User: The target is an FHA domain-containing protein from Chloroflexota: MSNEPERNVFLIINQQITPLIKDVTSFGRLLDNDVVLQDESISRHHAEICSEDGKYILIDKNSTSGTFVNGRRIARCVLNSGDLISLATLQIMFVNNNSKIADHSALATNNLVLKSNRKGDPDGA

The starting nanobody, numbered sequentially along its chain, is: QVQLVESGGGLVQAGGSLRLSCAASGLTSSIEATAWFRRAPGKEREFVAAIGRNGGNTYYADSVKGRFTISRDHAKNTVSLQMNSLRPEDTAVYYCAAADKVIINGYDVEDLYDYWGQGTRVTVSA

Folding the sequences together gives this model.
Amino acid sequence: MSNEPERNVFLIINQQITPLIKDVTSFGRLLDNDVVLQDESISRHHAEICSEDGKYILIDKNSTSGTFVNGRRIARCVLNSGDLISLATLQIMFVNNNSKIADHSALATNNLVLKSNRKGDPDGA
Amino acid sequence: QVQLVESGGGLVQAGGSLRLSCAASGLTSSIEATAWFRRAPGKEREFVAAIGRNGGNTYYADSVKGRFTISRDHAKNTVSLQMNSLRPEDTAVYYCAAADKVIINGYDVEDLYDYWGQGTRVTVSA
């Protein structure tokens, strides 16, 4: 019953859900990454998502083509639910349904809450 | 951490069918992809088919497309390879392999798979 926090933080990659379970999730071309994309435009160790105290931090690892969040190049970025991460041609959506409970990022997502009279999947807390 | 055991191999006449199974045990929740590879006598091991964690992403070598079907049974922690319209050139030892990394492309790259079974022999007679 109490595994909700881990199931509530995930990536959407190619229409598939990938839960963020590890403290560090690495992205890159080499086989020692957690997410492997064998593409010349992806660096060997391109980026990482680090989990600390309920926050998820995306870190560019000096990649050649850059790491982007919502179209902006970043070196380090605290991820918010719904952020679109881009690594070359790969686009990844970050989802954190726990942010409503443990984080005041509600200010950043107020537009969704204002229209949220729904009782469906979005209220799964 | 993950152990894989293949079954279902055997002798079959050309045009026949076999169903291979790969049973996973251990830390099976870490598996992101499962694949079948095969090694024919005197040849290098080659990719046959792969399936992702969710079961909807399937990949096939051109030589088996339309004849082989890979599927996943989450409840039994098994992946199956249904092999129809078998040919003598399908004779090989078939290996199940699994990866605990998310593979965006290159499902046919052998080095991406961390865990391997011992193989099951399939012989297709003329």

Reply: All structures and binding outcomes here are computed predictions, not measurements.

User: If the V109->N mutant were made, would it lose grip on the target?

Reply: No, its predicted grip tightens, making it the incumbent, the design that further changes build on. In CDR3, V109 has no steady target contact, while asparagine brushes target Q38. An amide may suit that polar neighbour better.

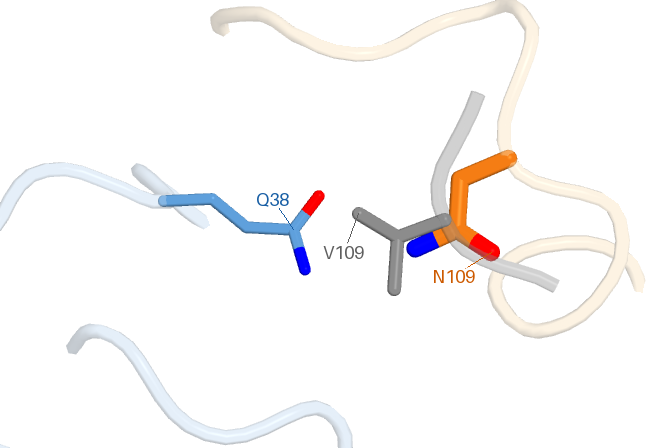
V109->N beside target Q38, with the old side chain gray, the new one orange and the target blue. Only one of the repeated predictions is pictured each time, with dashes for its possible hydrogen bonds; the text goes by what most predictions agree on, which may be fewer bonds.

User: Is it correct to say that E32->L with L112->I outperforms the incumbent?

Reply: No, it is predicted to underperform, so neither is kept. Position 32 in CDR1 loses its light contact with target Q16 and T18. In CDR3, L112 rests against target L31 and V36, but isoleucine reaches only L31. New packing by binder K101 on target D34 and binder I103 on target V36 apparently cannot compensate.

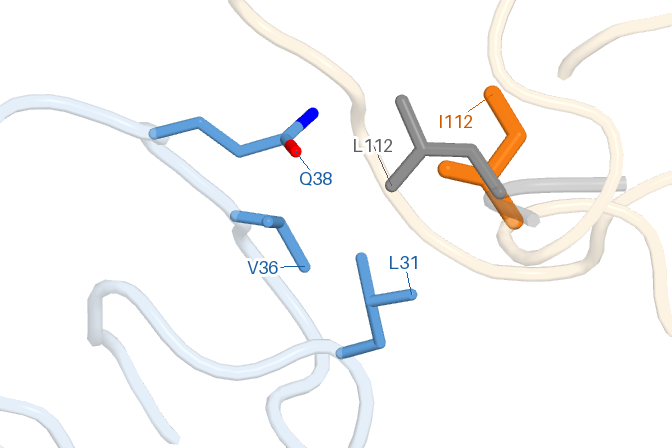
L112->I with target L31, V36 and Q38.

User: What's the verdict on V102->I with L112->S?

Reply: Unfavourable, with far weaker predicted binding, so the incumbent stays. No reliable pose emerges. In the incumbent, CDR3's V102 forms backbone hydrogen bonds with target D34 and V36 and sits against V35. Isoleucine might crowd that pairing, or serine might give up leucine's hydrophobic cover of target L31 and V36.

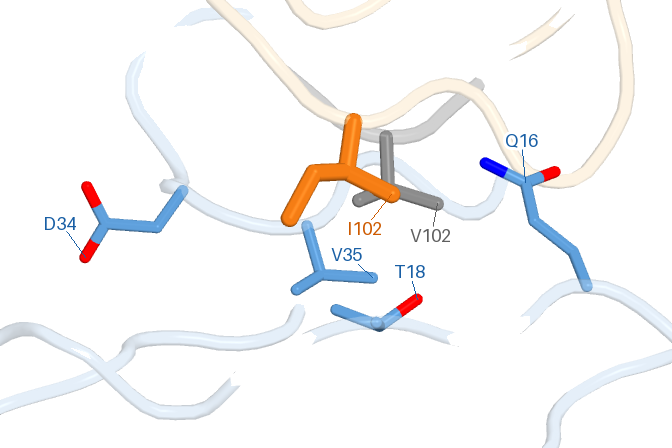
V102->I with target Q16, T18, D34 and V35.

User: How's binding affected by G52->P?

Reply: Positively, in the prediction, and this becomes the incumbent. In CDR2, glycine only grazes target Q16, whereas proline packs against it. The pose shifts: binder N54 gains packing and a backbone hydrogen bond with target I17, and binder G56 bonds to the backbone of target Q15. Proline's rigid ring may hold the loop in a shape suited to this pairing.

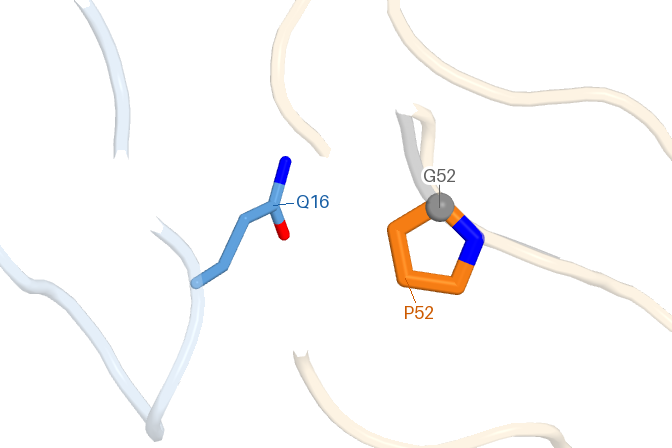
G52->P beside target Q16, with the old binder laid onto the new pose.

User: Would a mutant with E32->K and N109->T lose grip?

Reply: No, its modelled grip tightens, and both changes carry forward. Lysine, like glutamate, just brushes target Q16, while threonine only skims target Q38, to which N109 hydrogen-bonds in the P52 design. The pose shifts, but these contacts don't explain the gain.

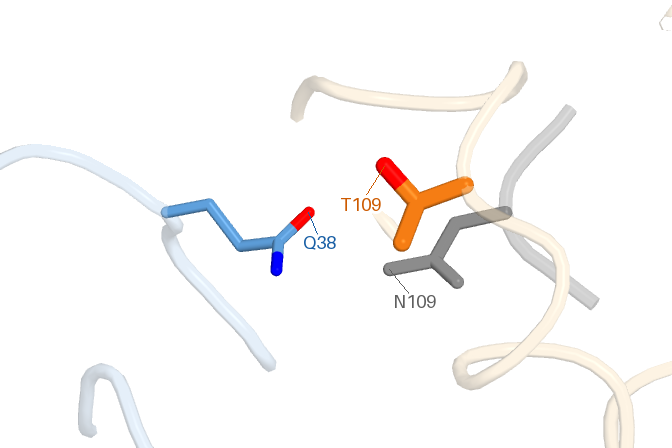
N109->T beside target Q38.

User: Does R53->D with Y107->G outperform the incumbent?

Reply: No, it is predicted to fall far short and is dropped. Position 53 in CDR2 loses its faint contact with target Q16, and position 107 in CDR3 trades its own for a backbone hydrogen bond to target Q38. Binder I104 and N105 gain hydrogen bonds to target Q38 and N14 respectively, but I104 leaves target V35 and N105 releases Q38. The new bonds seem a poor exchange.

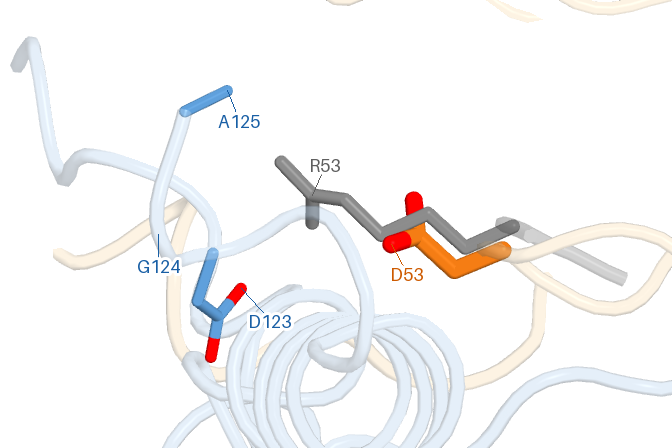
R53->D with target D123, G124 and A125.

User: What's the verdict on N57->T with I104->D?

Reply: Unfavourable: computed binding is much weaker, and the incumbent stands. The mutant cannot be placed with confidence. N57 in CDR2 only grazes target Q15, but I104 in CDR3 nestles among target I13, V35, L37 and L90. Burying a charge in that hydrophobic patch is the likelier problem, though the changes aren't separated.

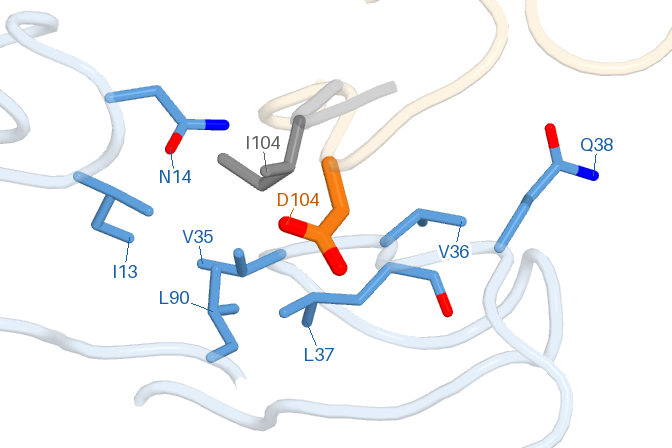
I104->D laid onto the earlier pose, with target I13, V35, L37 and L90.

User: How's binding affected by V102->L?

Reply: Very negatively, as modelled, so valine stays. Leucine keeps the backbone bonds to target D34 and V36 and the contact with V35, but leans on target I13 instead of T18. The site probably prefers a compact side chain, and valine's beta-branching also favours a strand conformation.

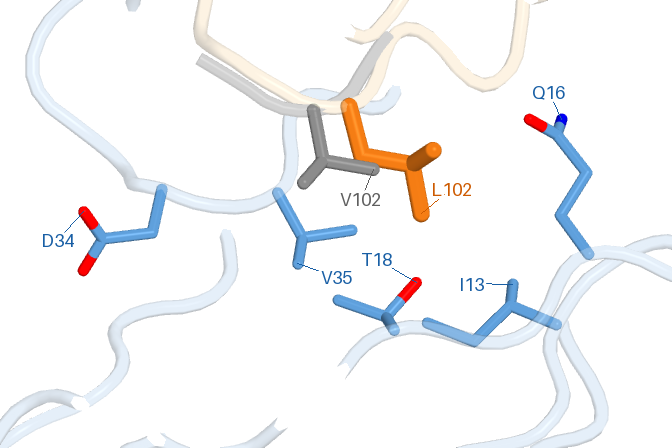
V102->L with target I13, T18, D34 and V35.

User: Would T28->L with N54->M loosen the grip?

Reply: No, the predicted grip stays about the same, and the incumbent remains. Position 28 in CDR1 has no steady target contact either way. Methionine at 54 preserves the backbone bond and packing with target I17 and also reaches P5, while binder T109 gains a hydrogen bond to target Q38. These additions bring no evident benefit.

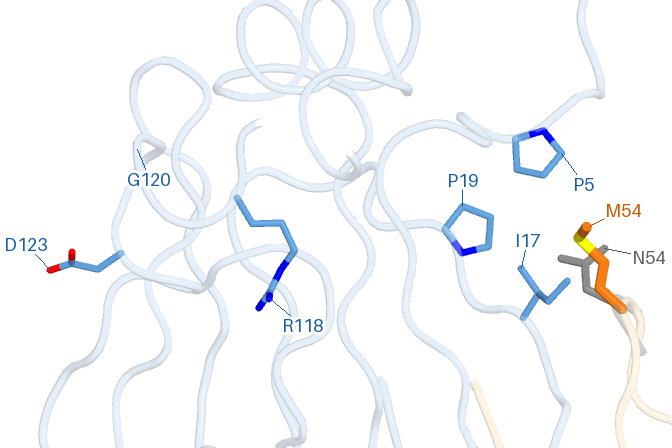
N54->M with target P5, I17 and P19.

User: Is it correct that G56->Q beats the incumbent?

Reply: No, it is expected to bind less well, so glycine stays. G56 pairs with the backbone of target Q15, whereas glutamine makes no lasting contact. Glycine can adopt backbone angles that are costly for other residues, which this part of CDR2 may need.

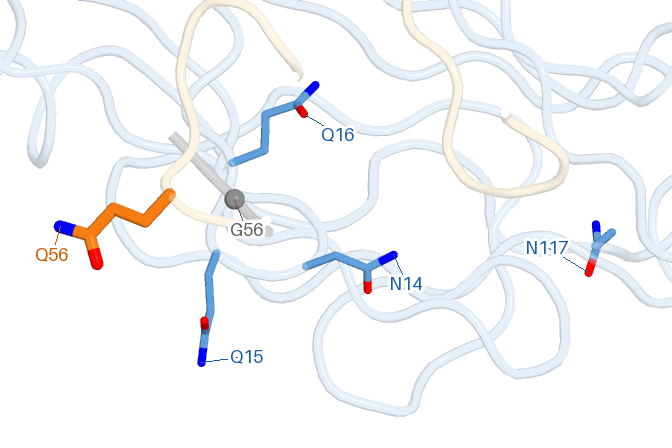
G56->Q with target N14, Q15 and Q16.

User: What's the verdict on G55->K with N105->V?

Reply: Unfavourable, with much weaker predicted binding, and neither is kept. In CDR2, G55 only skims target Q15 and Q16. Lysine takes over binder N54's backbone bond to target I17, and binder G56 loses its bond to target Q15. Valine at 105 still bonds to and packs against target Q38, and adds L37. The disturbed CDR2 pairing or the missing asparagine amide could be responsible.

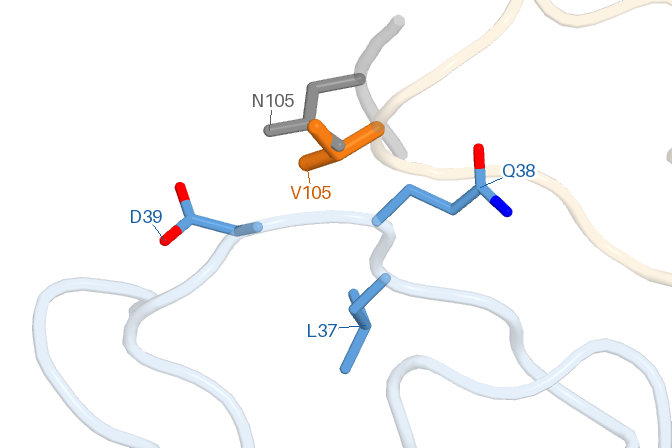
N105->V with target L37, Q38 and D39.

User: How's binding affected by G55->K with G56->S?

Reply: Negatively, by a large predicted margin, so the incumbent holds. The pose shifts, lysine finds no steady partner, and serine merely brushes target N14 and Q16. CDR2 loses its backbone bonds to target Q15 and I17, again suggesting that its shape depends on glycine.

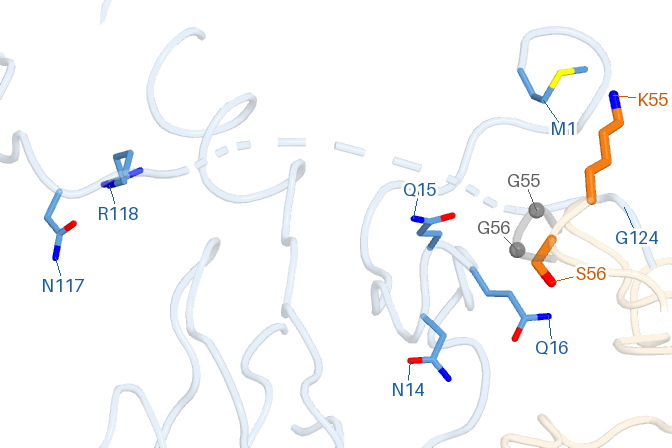
G55->K and G56->S with target N14, Q15 and Q16.

User: If R53->Y and I104->S were made together, would the nanobody lose grip?

Reply: Yes, its computed grip loosens greatly, and both are discarded. There is no dependable pose to inspect. R53 has only a glancing contact with target Q16, so suspicion falls on serine, probably too small and polar to replace I104 among target I13, V35, L37 and L90.

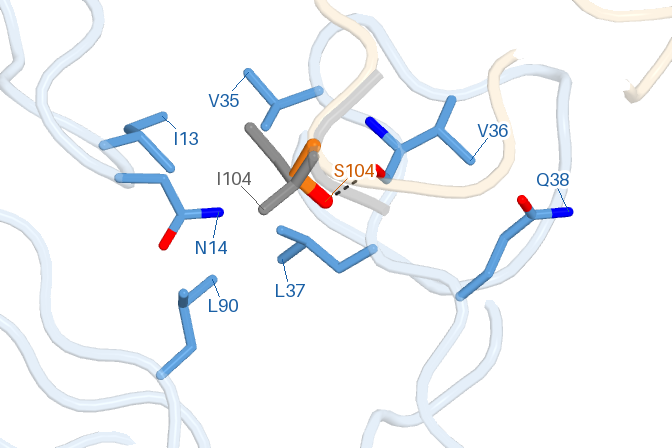
I104->S with target I13, V35, L37 and L90.

User: Is it fair to say that N54->G with V102->I outperforms the incumbent?

Reply: No, it underperforms in the prediction and is set aside. Glycine retains the backbone bond to target I17 but loses the packing there. Isoleucine reproduces valine's contacts with target T18, D34, V35 and V36. That hints that L112->S contributes to the steeper fall of the earlier V102->I mutant, although the backgrounds differ.

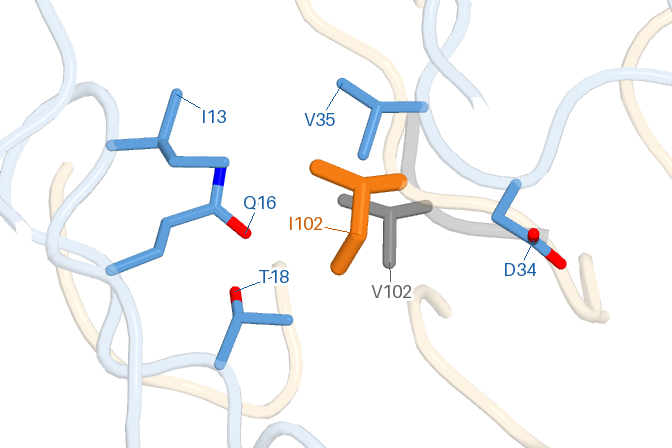
V102->I with target I13, T18, D34 and V35.

User: What's the verdict on Y107->W with D111->E?

Reply: Favourable: predicted binding improves, giving a new incumbent. Before and after, these CDR3 positions touch the target only lightly, 107 at Q16 and 111 at L31. The pose shifts, however, and the backbone of binder I103 gains a hydrogen bond to target Q16. The benefit may lie in how the loop sits, and neither change can be credited alone.

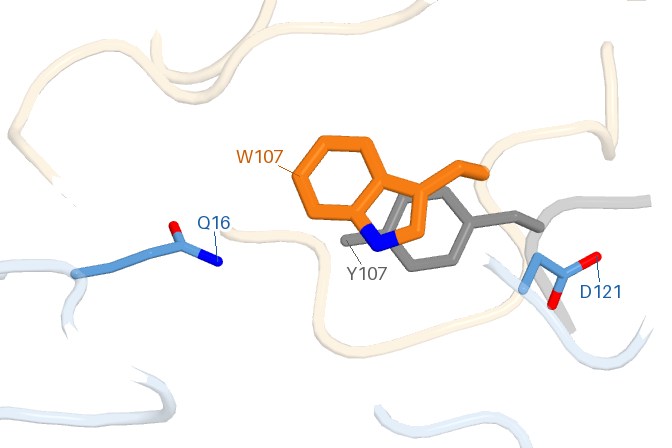
Y107->W with target Q16 and D121.

User: How's binding affected by V102->K?

Reply: Predicted binding falls sharply, so valine remains. No trustworthy pose forms. A long, charged lysine probably cannot fit where valine meets target V35 without upsetting the backbone pairing with target D34 and V36.

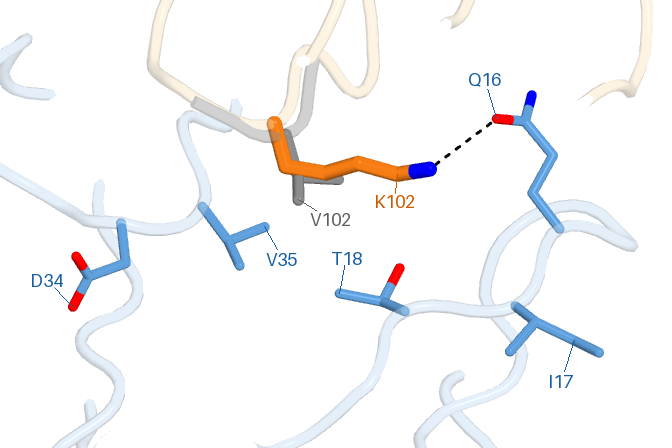
V102->K with target T18, D34 and V35.

User: Would a mutant with N105->L and W107->A lose grip?

Reply: Yes, its modelled grip is far looser, and the incumbent stays. Leucine spreads across target L37, Q38 and D39 with a backbone bond to Q38, while alanine loses tryptophan's light touch on target Q16. The pose shifts, binder I103 loses its bond to target Q16, and binder I104 leaves target V35. Wider packing at 105 seems not to offset those losses.

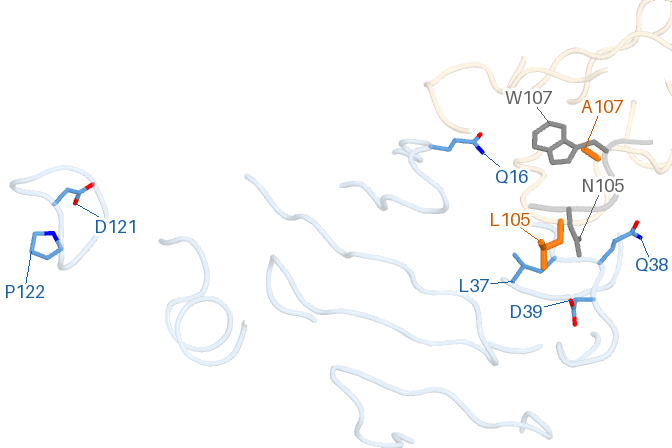
N105->L and W107->A with target Q16, L37, Q38 and D39.

User: Which design comes out best overall?

Reply: The incumbent carrying E32->K, G52->P, Y107->W, V109->T and D111->E relative to the start. It has a confidently modelled interface and is predicted to bind far better than the starting nanobody.

Its sequence is: QVQLVESGGGLVQAGGSLRLSCAASGLTSSIKATAWFRRAPGKEREFVAAIPRNGGNTYYADSVKGRFTISRDHAKNTVSLQMNSLRPEDTAVYYCAAADKVIINGWDTEELYDYWGQGTRVTVSA

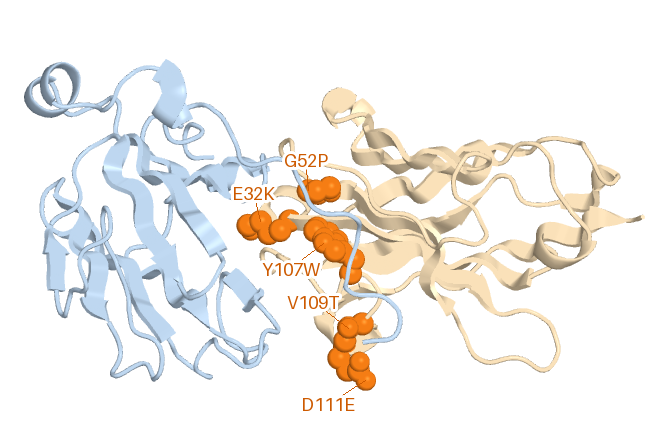
The final complex, with the target pale blue, the binder pale orange and the side chains that differ from the start as orange spheres.

User: What does this target want from a binder?

Reply: The predictions favour backbone pairing along two stretches of the target, supported by well-fitted side chains. In CDR3, that means a compact valine at 102, paired with target D34 and V36, and a hydrophobic isoleucine at 104, among target I13, V35, L37 and L90. Asparagine at 105 holds target Q38, and leucine at 112 covers target L31 and V36.

In CDR2, they favour proline at 52 against target Q16, a side chain at 54 that packs against target I17 (asparagine or methionine), and glycines at 55 and 56, the latter pairing with target Q15. At the rim they favour a small polar residue at 109, along with K32, W107 and E111, whose individual contributions are unresolved.

They disfavour leucine or lysine at 102 and replacing G56. On the less direct evidence of paired changes, they also disfavour polar or charged residues at 104, hydrophobic ones at 105, lysine at 55, very small residues at 107 and replacing L112. Extra contacts are not expected to help when they cost the backbone pairing or the packing around binder I104.